# Nanobody variants against an Acinetobacter DUF1311 protein

Let's begin with the surface our nanobody covers. It belongs to a DUF1311 domain-containing protein from Acinetobacter, and it is built almost entirely from helices, with charged and polar side chains lying among small nonpolar patches. All the structures here, and all the effects on binding, come from computational prediction and have not been measured at the bench.

Here is the target: MKKLMVTSSLLILGLQAAYADSKVSNQYTICMNKAGNTATMVQCLSNETARQDARLNKAYNGLISKQSKTRKQELQTAQRLWIKYRDANCKFYLDPNGGTIAQVKSANCVMNETLKRANELENLASL

And here is the starting nanobody: QGQLVESGGGLVQPGGSLRLSCADAGDTDGSGYRAWYRQAPGKERELVARIYSMILANYADFVKGRFTISRDNAKSTLYLQMNSLKPEDTAMYYCARSDPGGGEEAYWGQGTRVTVSA

Predicted complex (target, then binder):
């Protein structure tokens, strides 16, 4: 009982942290586990980016619908700057001398940045 | 802002190829998502492909590797290379651009017609 409670506490914390920090889909995890080359990895990342983009857009729409005209403009400005940052930052990962793995790194950057922004907007929308 | 002009549609036999182009001269910094949609007669408009970066794109399941979306930043032009065309690909094809996180596509072209028939 006490061993199980300690193990359960560590497992619960580990599961909560992984779940809260990642929020990647099961489909992404399965896809990446089966990927045998960089092209299939990029495909897994593109599919997950589409899913995370859908999360982001849903959260953004929910948040912006609650705002005054001025606050809507502020959020739109922030969102446009965020996309420019993401694209510039993730383009840097696309090392011209890095072969096809550089494509995976750049695609992974785009997916993770989109996931992080979706998380942030969801948190703001729940306030 | 948002003058999108499609071209490259036409009549083609099954198994043929077409390359669609979308000129967006007003978009000089590449900020925003670009996509191809299609609408067949009597059906809802549906996503064909969306490009998120120079290398990251997503395709509808019906594409099955036959189409490739790409863009040329120097020309501010979006492309859709369509190979192995089938009669069910017959539709009006539209390019679109949205603000990231803005929800819906904010800018649409007038469309280019693709007809695949013997």

Residues are numbered sequentially along each chain, without an antibody numbering scheme. At the outset, all three binding loops touch the target. In CDR1, Tyr33 hydrogen-bonds to the target's Asp53 and Arg86. CDR2 lies along the helix carrying target Ser46, Thr49 and Ala50, while CDR3 reaches target Asn57, Arg80 and Ile83. We compare each trial with the parent sequence, meaning the best design up to that point.

## Trial 1: Asn58Tyr

We start in CDR2 with Asn58Tyr, and the modelled interaction stays about the same. The asparagine hydrogen-bonds to target Asn47 and rests against target Ala50. Tyrosine keeps only the Ala50 contact, while the binder's Leu56 picks up target Ala107. Perhaps the loss and the gain cancel. We keep the parent sequence.

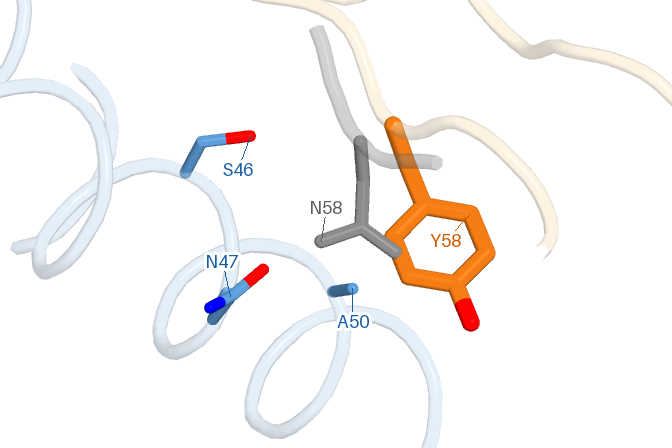
Asn58Tyr, with the old side chain in gray, the new one in orange, and target Ser46, Asn47 and Ala50 in blue. The close-ups each come from a single predicted structure, whose polar contacts are dashed; a bond that most other predictions lack is treated as absent in the text.

## Trial 2: Asn58Thr

With Asn58Thr, the modelled interaction gets stronger. Threonine gives up target Asn47 and Ala50 and settles against Ser46. Elsewhere, the backbone of binder Gly32 gains a hydrogen bond to target Asp87, binder Leu56 trades target Thr49 for Ala107, and binder Asp99 loses its salt bridge to target Arg80.

A short, branched side chain may seat the loops better against these helices. The Ala107 contact is unlikely to be the whole reason, since tyrosine brings it too. Thr58 joins the parent sequence.

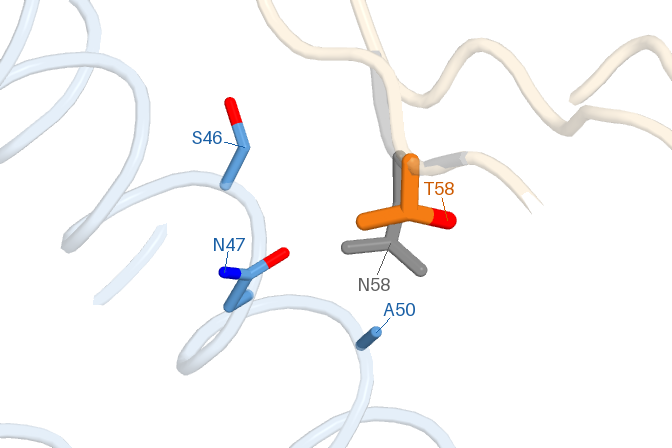
Asn58Thr beside target Ser46, Asn47 and Ala50.

## Trial 3: Tyr52Phe

Now take Tyr52Phe, also in CDR2: the modelled interaction gets weaker. Both rings lie against target Thr49, Ala50 and Asp53, so the contacts don't explain the difference. All we remove is a hydroxyl, which may suit the polar surroundings of Asp53, although no steady hydrogen bond shows this. Tyrosine stays.

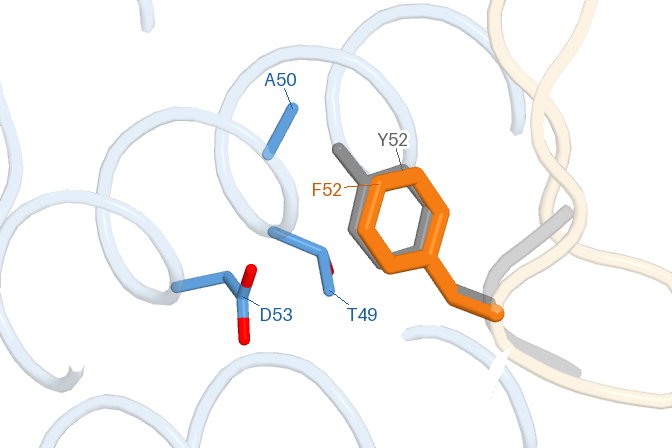
Tyr52Phe with target Thr49, Ala50 and Asp53.

## Trial 4: Tyr52Ile

Tyr52Ile weakens the modelled interaction. Isoleucine still touches target Thr49 and Ala50, but it loses Asp53, and its backbone bonds to target Arg86 as the nanobody shifts position.

In CDR1, Gly32 lets go of target Asp87, and Tyr33 leaves target Arg86 and gains a hydrogen bond to Asn57. Binder Ser53 and Ile55 find target Val110 and Ser106, respectively. These new contacts apparently cannot make up for the arrangement that the flat ring supports, and we leave this substitution behind.

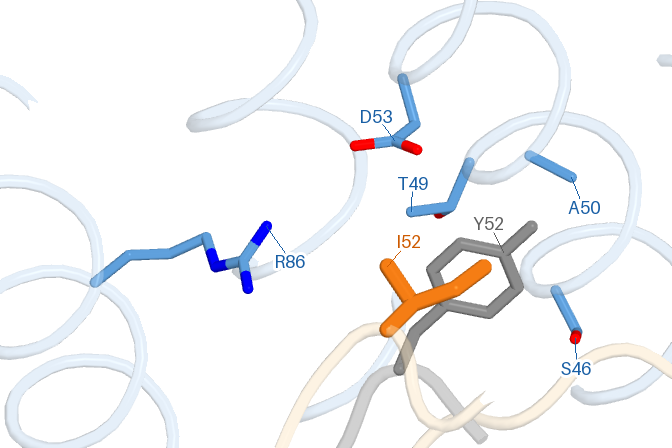
Tyr52Ile among target Ser46, Thr49, Ala50, Asp53 and Arg86.

## Trial 5: Leu56Glu

Further along CDR2 comes Leu56Glu, and the modelled interaction becomes far weaker. In the parent sequence, this leucine nestles among target Leu45, Ser46, Ala107 and Val110, a mostly nonpolar patch. The glutamate variant cannot be placed reliably on the target, so we have no new contacts to read. The likely problem is the cost of taking a charged group out of water and pressing it against hydrocarbon. We retain leucine.

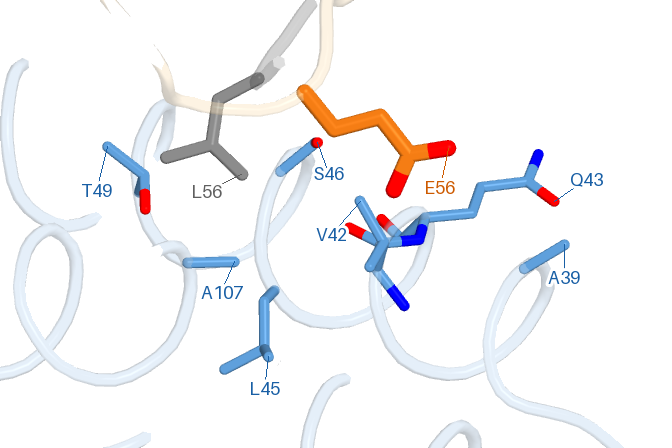
Leu56Glu laid onto the parent's pose, with target residues including Leu45, Ser46, Thr49 and Ala107.

## Trial 6: Gly32Ser

Over in CDR1, Gly32Ser gives a weaker modelled interaction. Glycine's backbone hydrogen-bonds to target Asp87, whereas serine holds no lasting contact. The salt bridge from binder Asp99 to target Arg80 returns without rescuing the variant. Glycine permits close approaches and backbone angles that other residues find difficult, and the bond to Asp87 may depend on that freedom. Gly32 remains.

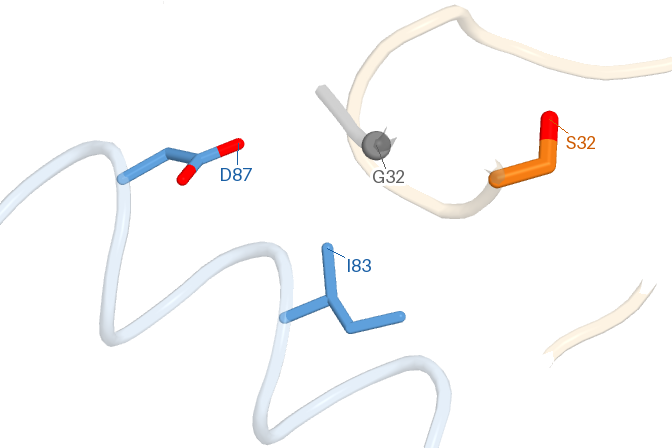
Gly32Ser near target Ile83 and Asp87.

## Trial 7: Glu104Asn

We move to CDR3 for Glu104Asn, which leaves the modelled interaction essentially unchanged. Neither residue makes a persistent contact with the target, so the negative charge we remove seems to contribute little. The parent sequence stands.

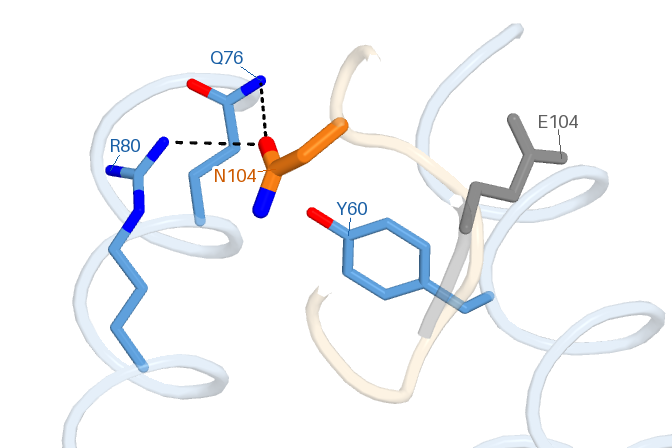
Glu104Asn, with the parent laid onto the new pose and target Tyr60, Gln76 and Arg80 drawn.

## Trial 8: Glu104Asp

What about Glu104Asp? The modelled interaction holds level. This time we keep the charge and shorten the side chain, and aspartate, like glutamate, finds no steady partner on the target. The position appears tolerant, at least of these polar residues, and we continue with Glu104.

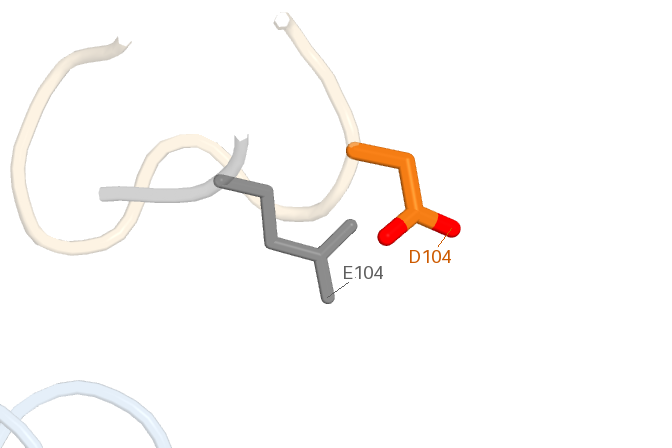
Glu104Asp, with the parent laid onto the new pose and no target residue near enough to draw.

## Trial 9: Tyr33Asn

Back in CDR1, Tyr33Asn makes the modelled interaction far stronger. Tyrosine both hydrogen-bonds to target Asp53 and Arg86 and presses against them. Asparagine keeps the hydrogen bonds without the bulk. Around it, binder Ser31 now touches target Asp87, and binder Ser53 bonds to that same aspartate and meets target Val110.

Notice that the substituted residue itself makes less contact. A plausible reading is that a compact amide satisfies the charged pair while letting neighbouring residues draw closer. We carry Asn33 forward with Thr58.

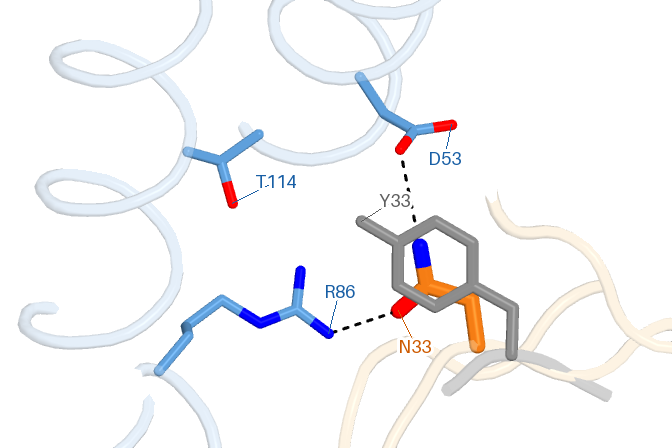
Tyr33Asn with target Asp53, Arg86 and Thr114.

## Trial 10: Pro100Leu

Next is Pro100Leu in CDR3, and the modelled interaction strengthens. In the parent sequence, proline touches the target's own Leu56. The new leucine lies instead along target Gln76, Gln79 and Arg80, with a backbone hydrogen bond to Gln79. Binder Asp99 regains its salt bridge to Arg80, although binder Asn33 loses its bond to target Asp53.

Long polar side chains have hydrocarbon stems on which leucine can rest, and replacing proline also frees the backbone. Either effect could contribute. Leu100 enters the parent sequence.

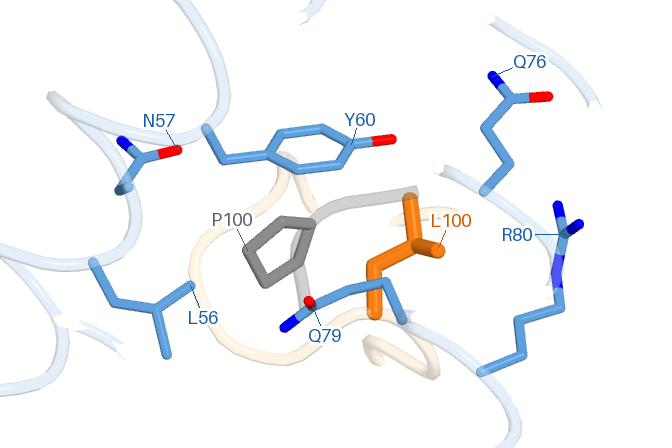
Pro100Leu among target Leu56, Asn57, Tyr60, Gln76, Gln79 and Arg80.

## Trial 11: Ala57Lys

With Ala57Lys in CDR2, the modelled interaction is much as before. Alanine bonds to target Ser46 through its backbone, and lysine keeps that bond and adds a backbone bond to target Gln43. Because the main chain does the work, the side chain may matter little here. We stay with alanine.

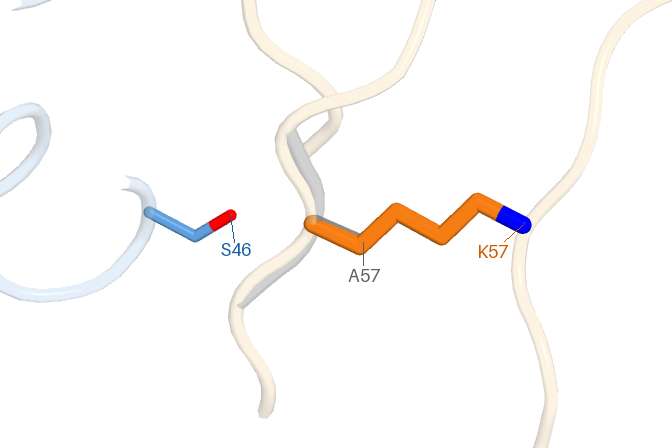
Ala57Lys beside target Ser46.

## Trial 12: Tyr52His

Tyr52His, in the same loop, leaves the modelled interaction far weaker. Histidine touches target Thr49, Ala50 and Asp53 just as tyrosine does. Binder Asn33 recovers its bond to Asp53, while the backbone of binder Gly102 loses its bond to target Asn57.

Those changes hardly explain so large a drop. The smaller, more polar ring may cover this helix less well. Tyrosine keeps its place.

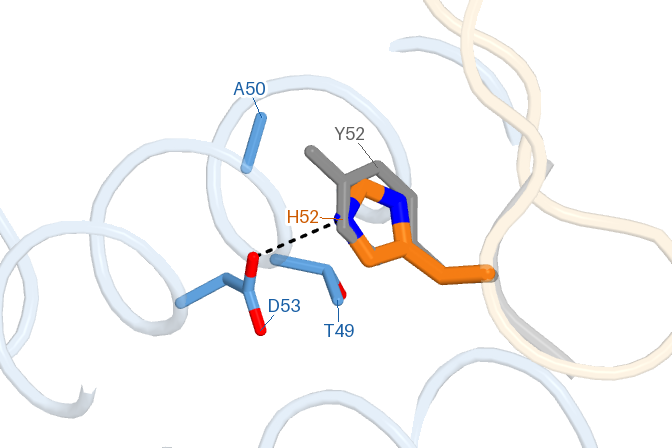
Tyr52His against target Thr49, Ala50 and Asp53.

## Trial 13: Asn33Gly

When we make Asn33Gly in CDR1, the modelled interaction weakens sharply. Asparagine hydrogen-bonds to target Arg86, and glycine has no stable contact at all. The losses spread to CDR2, where Ser53 leaves target Asp87 and Val110, and Ile55 leaves target Leu94.

So smallness alone is unlikely to explain asparagine's advantage over tyrosine. This position seems to need a polar group that reaches Arg86 as well, and we keep Asn33.

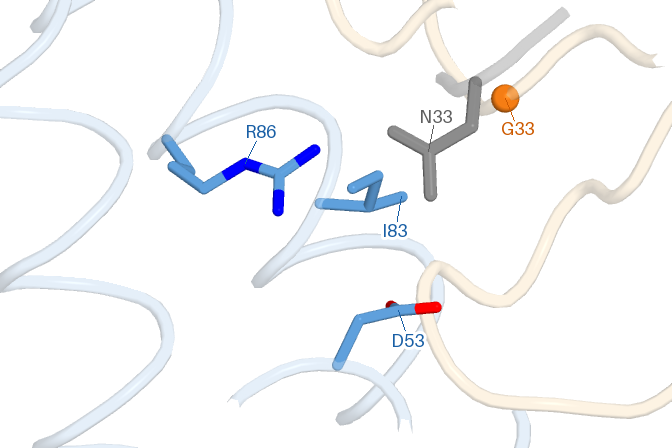
Asn33Gly with target Asp53, Ile83 and Arg86.

## Trial 14: Gly101Asn

In CDR3, Gly101Asn makes no appreciable difference to the modelled interaction. Glycine offers a backbone bond to target Gln79. Asparagine hydrogen-bonds to target Asp53, Asn57 and Gln79 and leans on target Leu56, Tyr60 and Gln79. Binder Leu100 gains target Tyr60 but loses its backbone bond to Gln79, and binder Gly102 gains a backbone bond to target Asn61.

A richer set of contacts need not improve a prediction. Possibly the new bonds only repay the cost of shedding water. Glycine stays in the parent sequence.

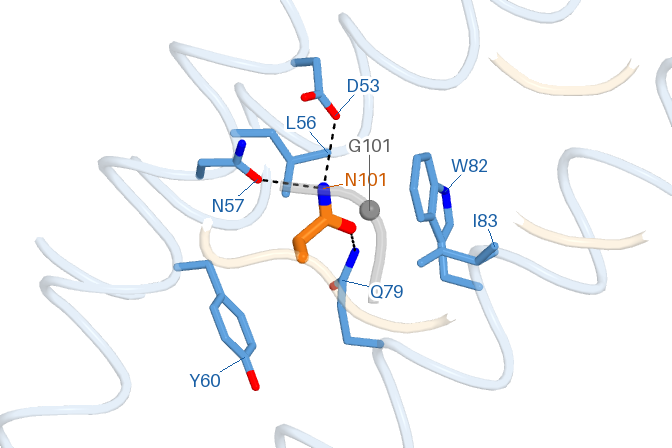
Gly101Asn with target residues including Asp53, Leu56, Asn57, Tyr60 and Gln79.

## Trial 15: Gly103Ala

A little further along CDR3, Gly103Ala leaves the modelled interaction about level. Glycine only grazes target Asn57, and alanine brushes both Asn57 and Tyr60. Binder Leu100 gains target Tyr60 and loses its backbone bond to Gln79, while binder Asp99 loses its salt bridge to target Arg80. The loop seems to exchange contacts without net benefit, so we keep Gly103.

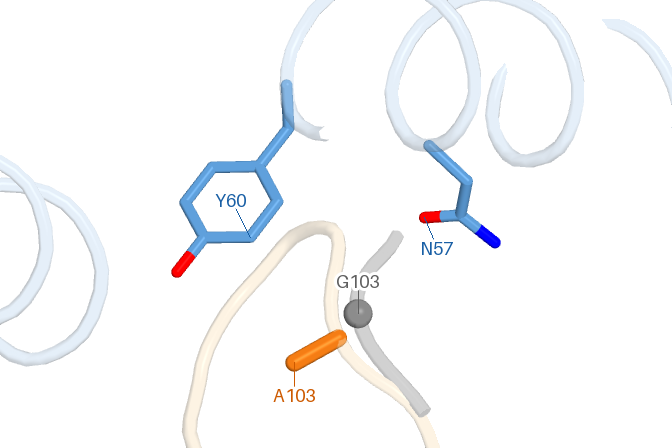
Gly103Ala near target Asn57 and Tyr60.

## What this target wants from a binder

The best design of the series is Tyr33Asn/Asn58Thr/Pro100Leu, and its modelled interaction is far stronger than that of the starting nanobody.

Here is its sequence: QGQLVESGGGLVQPGGSLRLSCADAGDTDGSGNRAWYRQAPGKERELVARIYSMILATYADFVKGRFTISRDNAKSTLYLQMNSLKPEDTAMYYCARSDLGGGEEAYWGQGTRVTVSA

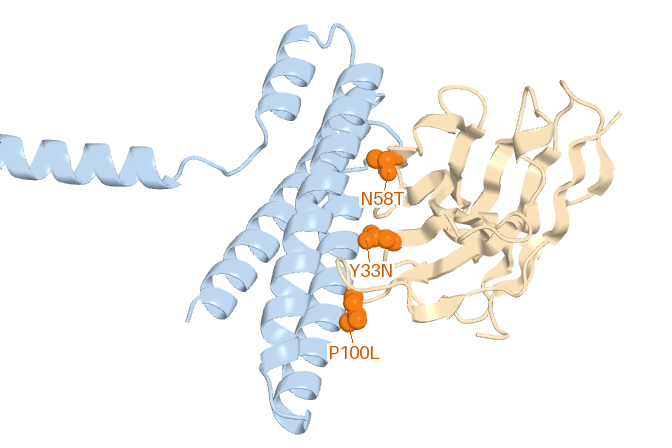
The whole final complex, with the target in pale blue, the binder in pale orange, and the side chains that differ from the start as orange spheres.

So what do the predictions favor? In CDR1, they favor a close, polar fit: glycine at 32, whose backbone bonds to target Asp87, and a compact asparagine at 33 that reaches target Arg86. Binder Asp29 also forms a salt bridge with target Lys84, though no trial tests it.

In CDR2, they favor tyrosine at 52 across target Thr49, Ala50 and Asp53, a nonpolar leucine at 56 against target Ala107 and Val110, and threonine at 58 beside target Ser46. In CDR3, they prefer leucine to proline at 100, lying along target Gln76, Gln79 and Arg80.

The substitutions tried at binder positions 57, 101, 103 and 104 make little predicted difference. The ones the predictions warn against are serine at 32, phenylalanine or isoleucine at 52 and, most strongly, histidine at 52, glutamate in place of Leu56, and either a bulky tyrosine or a bare glycine at 33.